Interviewer: Which surface of the target does the binder cover?

Designer: The target is HIV-1 protease, and the binder, a nanobody, lies across its substrate cleft and the flap, a hairpin beside the cleft. Whether a mutation helps, harms or leaves binding alone is decided by computation, so no structure or outcome here is measured.

Interviewer: The target sequence is: PQITLWQRPIVTIKIGGQLREALLNTGADDTVLEDIDLPGRWKPKLIVGIGGFVKVRQYEQVPIEIAGHKVVGTVLIGPTPSNIIGRNLMTQLGATLNF

The starting nanobody is: QVQLVESGGGPVEAGGSLRLSCAASGRAAGAYLYAWFRQAPGKEREFLSVLNWRSGSTSIADSVKGRFTMSRDPAKITVYLQMNGLKPEDTAVYYCAAKVIRGDDFGYYRVEKLDWGQGTQVTVSS

This is the structural model for those sequences.
């Protein structure tokens, strides 16, 4: 997929059988989504961002479809003002910045 | 990576005030998020505040809201934690931490992946 920098790169994702919108964010290391009920094991993790400090559930090897492309990776589930797709999954999509 | 040096800790009487400093060196401070944490003996590390260097925006943990504030001095590449109304339960080692911000301001970062200072001890006597 190709994304231009002057537009907000919001894409549709499918995860746990649920559809959501998420922002592709090259500044984020990790993928953080809210209000998703996932099966399986998870670990508690602590994350910090400009909006504060959040305790999340870390799920590994989660199947997720991003803009129609199926990938598998780590997803952090917890309260976030915006659903964020970070670099850990964007690298699997082959996403590039074009100037 | 950024190198962080905390200072300003020490003994203080209950009800008193301290201002902690965290001097940053290395890469440009404007690309960093800065945070304060503390750790009391036998307890897990506790988040206190976070600041986006470029915007100056801050967020403060509810447990210390109204008593602690975070600020910066762009000329000195330094962030501060102003602590007022100190209580014995504020006794802890206080840590400064930072993370390079890439892209938009809305990213989240794992606490274990931050750059950490060595800490400064605050001891509040009753």
């Amino acid at each position: 997929p190709q994304i231009t920098l002057w537009q907000r790169p919001i894409v549709t994702i499918k995860i746990g059988g649920q559809l959501r919108e998420a922002l592709l964010n090259t500044g984020a290391d990790d993928t953080v989504l809210e209000d998703i009920d996932l099966p399986g094991r998870w670990k508690p993790k602590l994350i910090v961002g400009i909006g504060g400090f959040v305790k999340v559930r870390q799920y590994e090897q989660v199947p997720i479809e991003i803009a129609g492309h199926k990938v598998v990776g780590t997803v952090l589930i917890g309260p976030t003002p915006s659903n964020i797709i970070g670099r850990n999954l964007m690298t699997q999509l082959g996403a590039t910045l074009n100037f | 990576q950024v190198q962080l040096v905390e200072s300003g800790g020490g003994p203080v009487e209950a009800g008193g005030s301290l201002r902690l400093s965290c001097a940053a060196s290395g890469r440009a401070a404007g690309a960093y998020l800065y945070a304060w944490f503390r750790q009391a003996p036998g307890k897990e590390r506790e988040f206190l505040s976070v600041l986006n260097w470029r915007s100056g925006s801050t967020s403060i943990a509810d447990s210390v809201k109204g008593r602690f504030t975070m600020s910066r001095d762009p000329a000195k590449i330094t962030v501060y934690l102003q602590m007022n109304g100190l209580k014995p339960e504020d006794t802890a080692v206080y840590y400064c931490a930072a993370k390079v911000i890439r892209g938009d301001d809305f990213g989240y970062y794992r606490v274990e992946k931050l750059d950490w200072g060595q800490g400064t001890q605050v001891t509040v006597s009753s």

Numbering runs sequentially along each chain, with no antibody scheme. What happens with F to L at position 106 and Y to I at position 108, in the binder's CDR3 loop?

Designer: The mutant underperforms badly in silico, with no reliable pose. F106 only grazes target I84, whereas Y108 lies against target I47, V48, G49, V54 and P81. Losing that broad ring is the likelier cause.

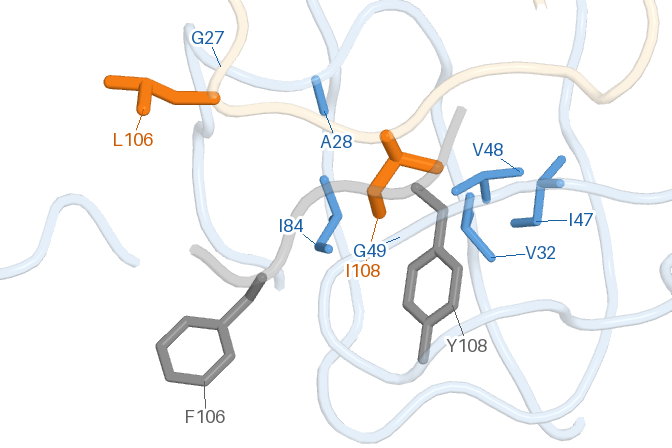
Positions 106 (F to L) and 108 (Y to I) with target I47, V48, G49 and I84, with old side chains gray, new ones orange and the target blue. Each close-up shows one of several predicted models, with close polar atoms joined by dashes; a bond that most other predictions lack is treated as absent in the text.

Interviewer: And R to L at position 102 with Y to E at position 109?

Designer: A large predicted loss, and no dependable placement. R102 hardly meets the target, but Y109 hydrogen-bonds to the backbone of target G27 and pairs backbones with target V48. Glutamate may be unwelcome near target D29.

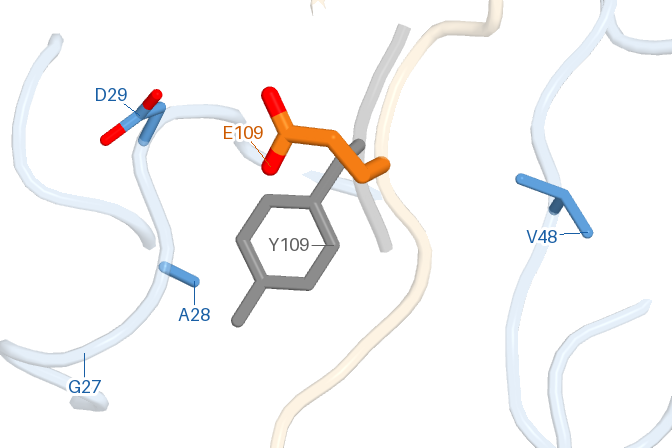
Y to E at position 109 with target G27, D29 and V48.

Interviewer: What about N to T at position 52, Y to R at position 109 and L to D at position 114?

Designer: Predicted affinity decreases sharply, and the pose is uncertain. Besides replacing Y109, this alters N52 in CDR2, which rests on target I50, and puts a charge where L114 covers the hydrophobic target V48. Any could be responsible.

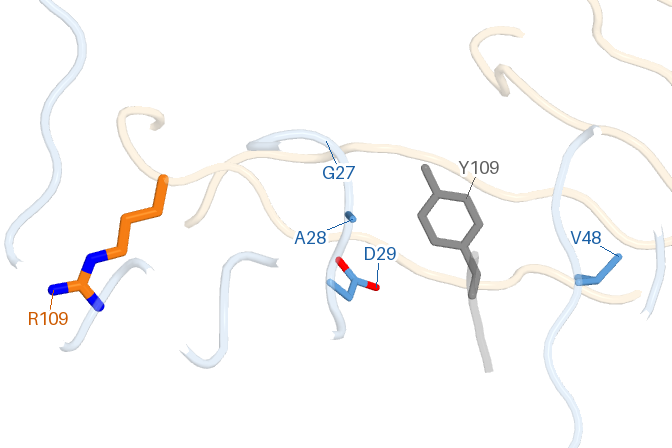
Y to R at position 109, overlaid on the earlier pose, with target G27, D29 and V48.

Interviewer: S to N at position 59 and K to S at position 113?

Designer: This mutant outperforms the start in silico and becomes the current lead. S59 in CDR2 only brushes the flap tip, while N59 packs against target G51 and G52 and hydrogen-bonds to the G51 backbone. Glycines leave their backbone accessible, which plausibly suits the longer amide. Position 113 goes from no steady contact to grazing target D29.

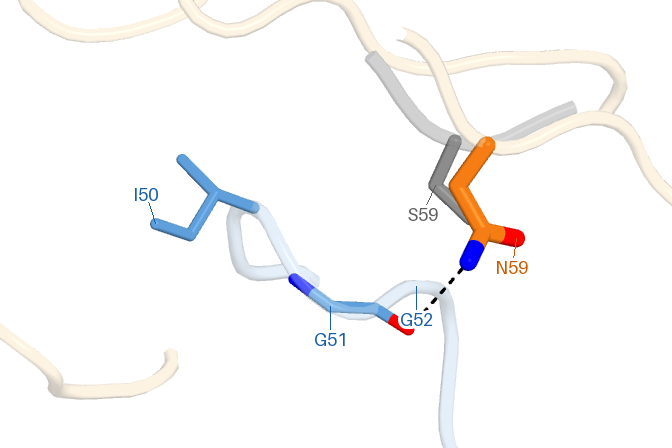
S to N at position 59 with target I50, G51 and G52.

Interviewer: How about Y to P at position 109 and V to P at position 111?

Designer: The pair is predicted to weaken binding greatly, leaving no credible pose. Y109 and V111 form backbone hydrogen bonds with target V48 and L46, respectively. Proline lacks a backbone NH, so it probably disrupts that strand pairing.

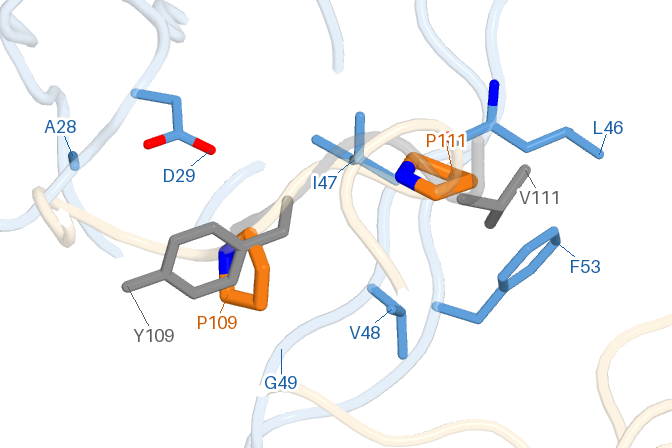
Y to P at position 109 and V to P at position 111, overlaid on the earlier pose, with target L46 and V48.

Interviewer: F to S at position 106, Y to K at position 109 and V to I at position 111?

Designer: Predicted affinity decreases. Position 106 still barely reaches the target. K109 keeps the tyrosine's hydrogen bonds but sits near target R87, a like charge, and I111 loses the backbone bond to target L46. The pose shifts, forming some new contacts while losing others along the flap.

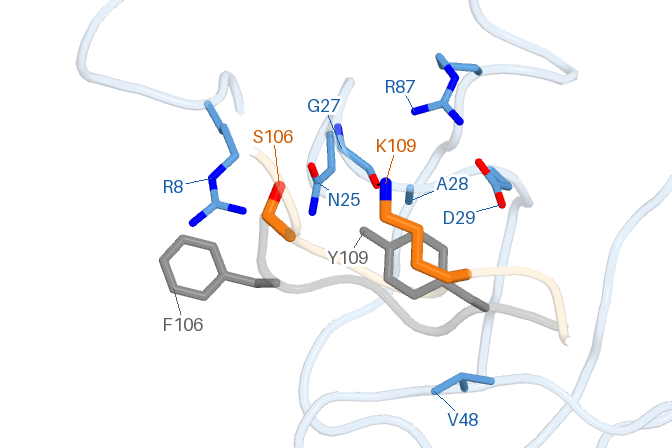
Y to K at position 109 and F to S at position 106 with target N25, G27, V48 and R87.

Interviewer: Take V to D at position 50, Y to M at position 108 and R to H at position 110.

Designer: It underperforms severely in silico and has no trustworthy pose. Binder V50 covers target V48 and I50, a poor setting for a charge. The Y108 ring also goes, and histidine is unlikely to replace the R110 salt bridge with target D30.

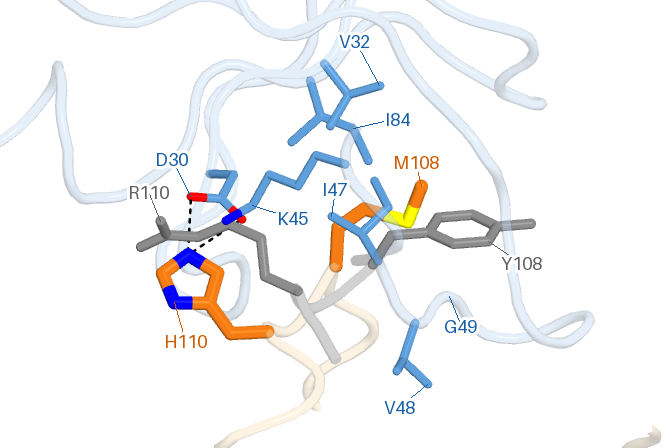
Y to M at position 108 and R to H at position 110 with target D30, I47 and V48.

Interviewer: V to T at position 50, N to P at position 52 and V to L at position 111?

Designer: A steep predicted loss, with the placement unresolved. The original residues all touch the flap, at target L46, V48 and I50. Added polarity, a constrained backbone or extra bulk could each spoil the fit.

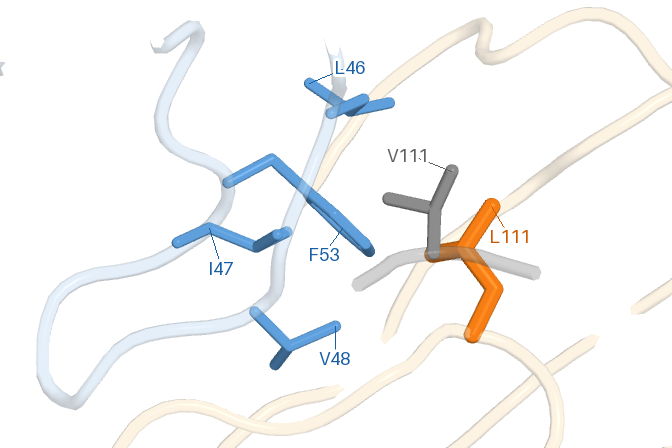
V to L at position 111 with target L46, I47, V48 and F53.

Interviewer: K to R at position 99 and L to I at position 114?

Designer: Predicted affinity falls a long way, and no convincing pose emerges. K99 forms a salt bridge with target D29, and L114 lies on target V48. Both swaps preserve chemical character, so shape may matter, though the contacts don't settle it.

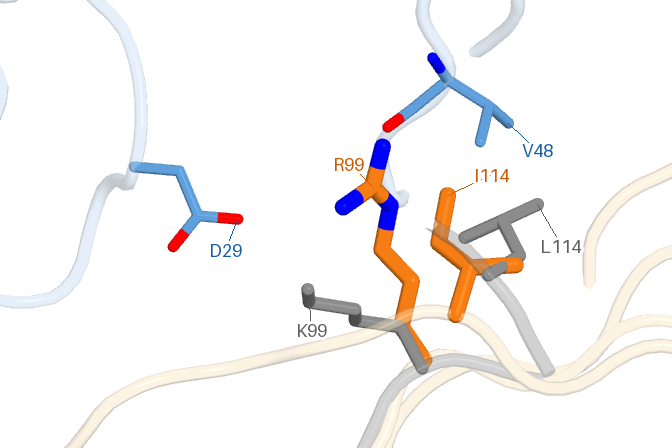
K to R at position 99 and L to I at position 114, overlaid on the earlier pose, with target D29 and V48.

Interviewer: D to E at position 104, D to Y at position 105 and F to S at position 106?

Designer: Predicted binding is essentially unchanged, so the current lead stays. All three original residues merely skim the target. S106 adds a hydrogen bond to target N25, but E104 and Y105 remain peripheral.

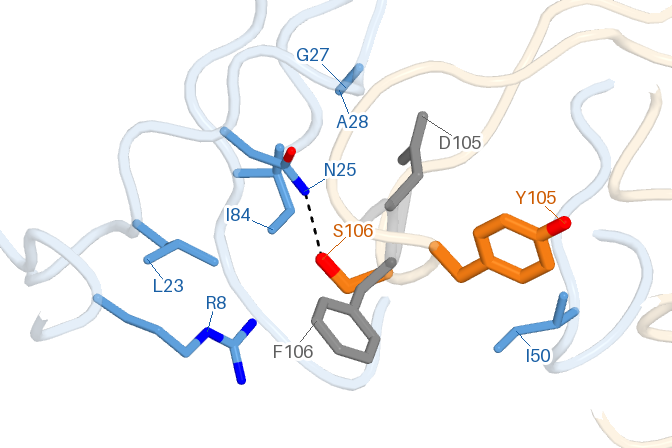
F to S at position 106 and D to Y at position 105 with target R8, N25 and I50.

Interviewer: F to P at position 106 with L to K at position 114?

Designer: That is predicted to weaken binding drastically, with no reliable pose. F106 has little contact to lose, but proline could distort the loop, and lysine brings a charge to the hydrophobic contact with target V48.

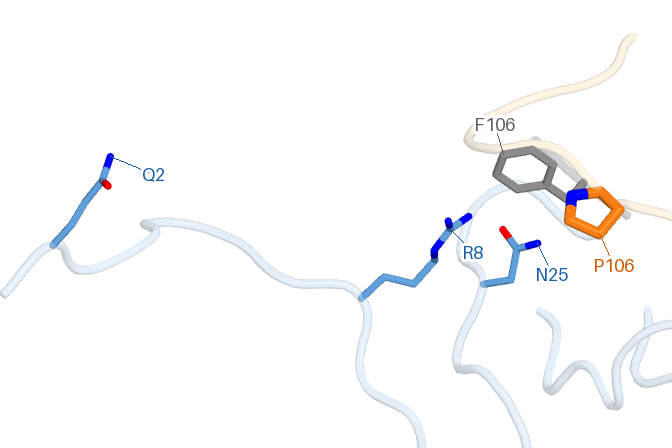
F to P at position 106 with target R8 and N25.

Interviewer: R to Q at position 102, G to S at position 107 and E to D at position 112?

Designer: A predicted gain, and all three enter the current lead. G107 barely meets the cleft, whereas S107 hydrogen-bonds to target N25 and packs against target A28, so a small hydroxyl seems to fit. Q102 grazes target G27, and D112 preserves the salt bridge with target K45. Binder D104 also gains a hydrogen bond to target N25, and V111 packs more widely on the flap. The credit can't be divided.

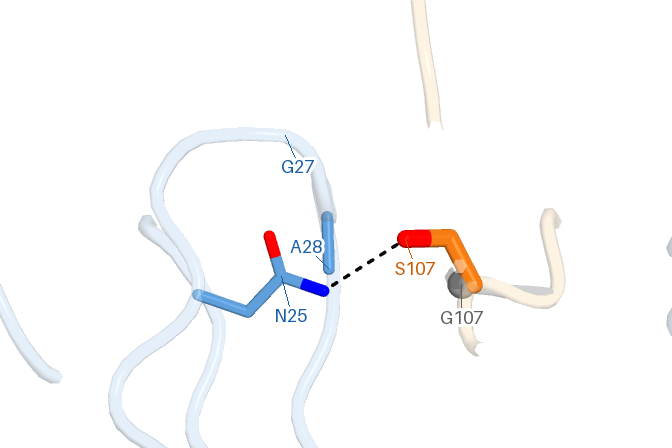
G to S at position 107 with target N25, G27 and A28.

Interviewer: D to H at position 104, Y to N at position 108 and Y to V at position 109?

Designer: The mutant underperforms heavily in silico. H104 touches target N25 without the hydrogen bond. N108 keeps target I47 and V48 but loses the ring's wider reach. V109 retains the backbone pairing yet loses target G27 and D29, suggesting that pairing alone is insufficient.

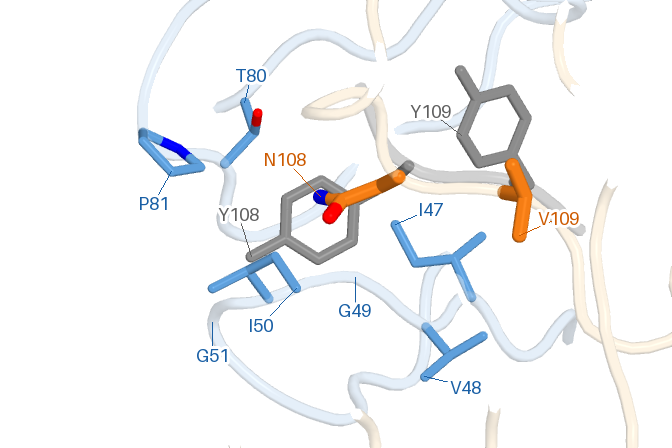
Y to N at position 108 and Y to V at position 109 with target I47, V48, G49 and P81.

Interviewer: I to L at position 101 and F to L at position 106?

Designer: Predicted affinity increases, making this the current lead. Position 101 has no steady contact either way. F106 by now touches target S82 and I84, and L106 keeps only I84, so the contacts don't explain the gain. It does point further toward position 108 as the first mutant's problem.

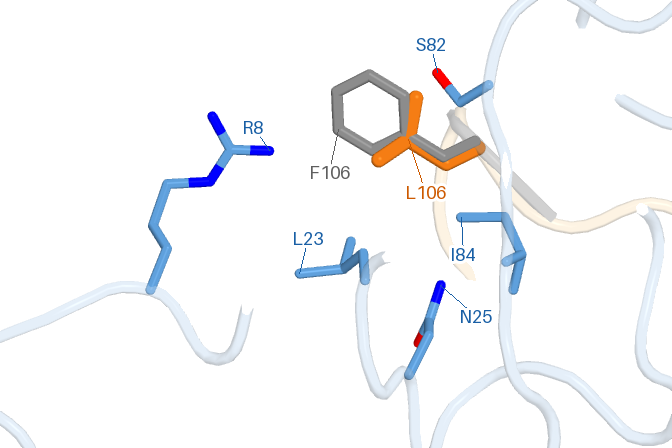
F to L at position 106 with target S82 and I84.

Interviewer: Y to M at position 32 and L to E at position 114?

Designer: A major predicted loss, without a dependable pose. Y32 in CDR1 rests against target I50, and L114 against target V48. Every charged replacement at 114 so far accompanies a loss, though always alongside other mutations.

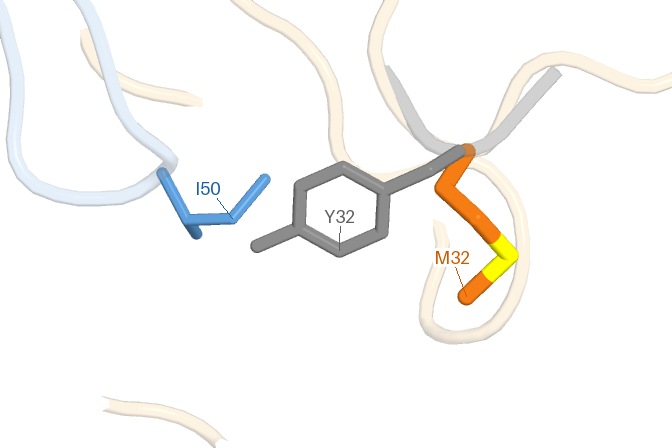
Y to M at position 32, overlaid on the earlier pose, with target I50.

Interviewer: Y to R at position 32 and Y to H at position 108?

Designer: Together they are predicted to weaken binding markedly. R32 scarcely reaches target I50, and H108 holds target I47, V48 and G49 but loses G51, V54 and P81. A smaller ring apparently can't span that surface.

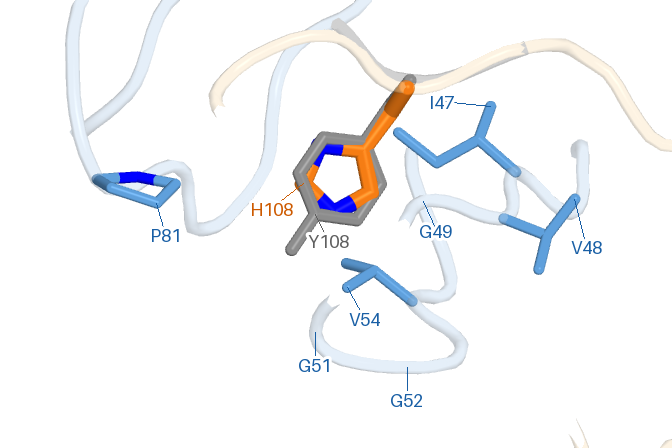
Y to H at position 108 with target I47, V48, G49, V54 and P81.

Interviewer: D to L at position 104 and Y to H at position 109?

Designer: Predicted affinity decreases steeply. L104 trades the hydrogen bond to target N25 for packing on target L23 and N25. H109 keeps the backbone pairing but loses target G27 and D29. The new packing seems a poor substitute for those polar contacts.

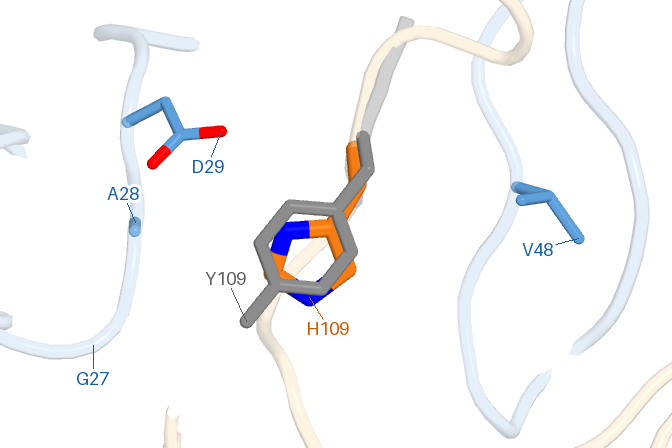
Y to H at position 109 with target G27, D29 and V48.

Interviewer: K to P at position 99 and L to F at position 106?

Designer: This underperforms by a wide margin in silico. P99 gives up the salt bridge with target D29, F106 touches target L23 instead of I84, and Y109 loses target G27 and D29. Earlier leads tolerate F106, so proline is the stronger suspect.

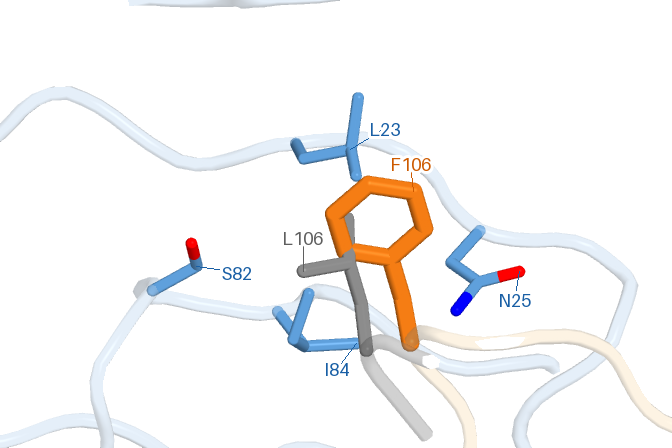
L to F at position 106 with target L23 and I84.

Interviewer: Y to T at position 109 and L to I at position 114?

Designer: A large predicted loss. T109 keeps only the backbone pairing, and I114 barely reaches target V48. Packing also loosens at binder positions 50, 59 and 108, suggesting that these contacts support one another.

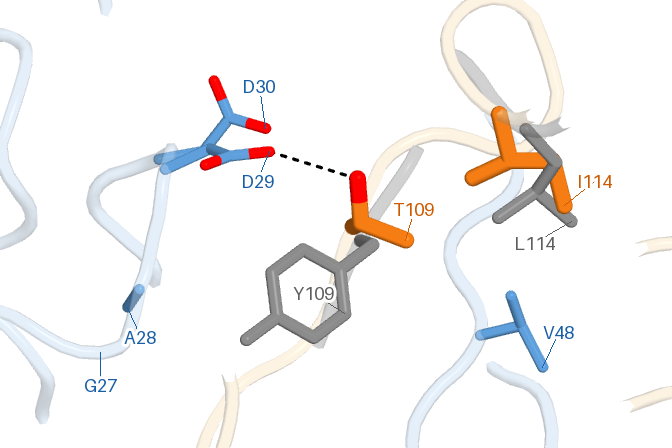
Y to T at position 109 and L to I at position 114 with target G27, D29 and V48.

Interviewer: Which design comes out best overall?

Designer: The current lead, which far outperforms the start in silico and has a confidently modelled interface. It carries N59, L101, Q102, L106, S107, D112 and S113.

Its sequence is: QVQLVESGGGPVEAGGSLRLSCAASGRAAGAYLYAWFRQAPGKEREFLSVLNWRSGSTNIADSVKGRFTMSRDPAKITVYLQMNGLKPEDTAVYYCAAKVLQGDDLSYYRVDSLDWGQGTQVTVSS

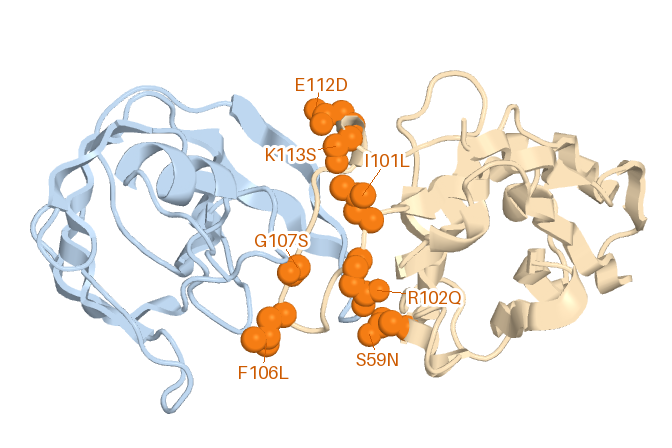
The final complex, with the target pale blue, the binder pale orange and side chains that differ from the start as orange spheres.

Interviewer: So what does this target want from a binder?

Designer: The predictions favor a CDR3 that pairs backbones with the flap through positions 109 and 111, with tyrosine at 108 for broad packing and at 109 to reach target G27 and D29. Binder Y32, L33, F37, F47, V50, V111 and L114 provide hydrophobic cover for the flap. Charges are matched, with binder K99 to target D29, R110 to target D30 and an acid at 112 to target K45. Compact polar side chains suit the remaining sites: N59 at the flap tip, and D104 and S107 at target N25. Position 106 is more forgiving, with leucine in the best design.

The predictions disfavor replacing either CDR3 tyrosine, putting charges on the flap's hydrophobic side chains and adding prolines at the interface. Even conservative swaps at 99 and 114 look risky. Because every mutant combines mutations, each single-position preference remains an inference.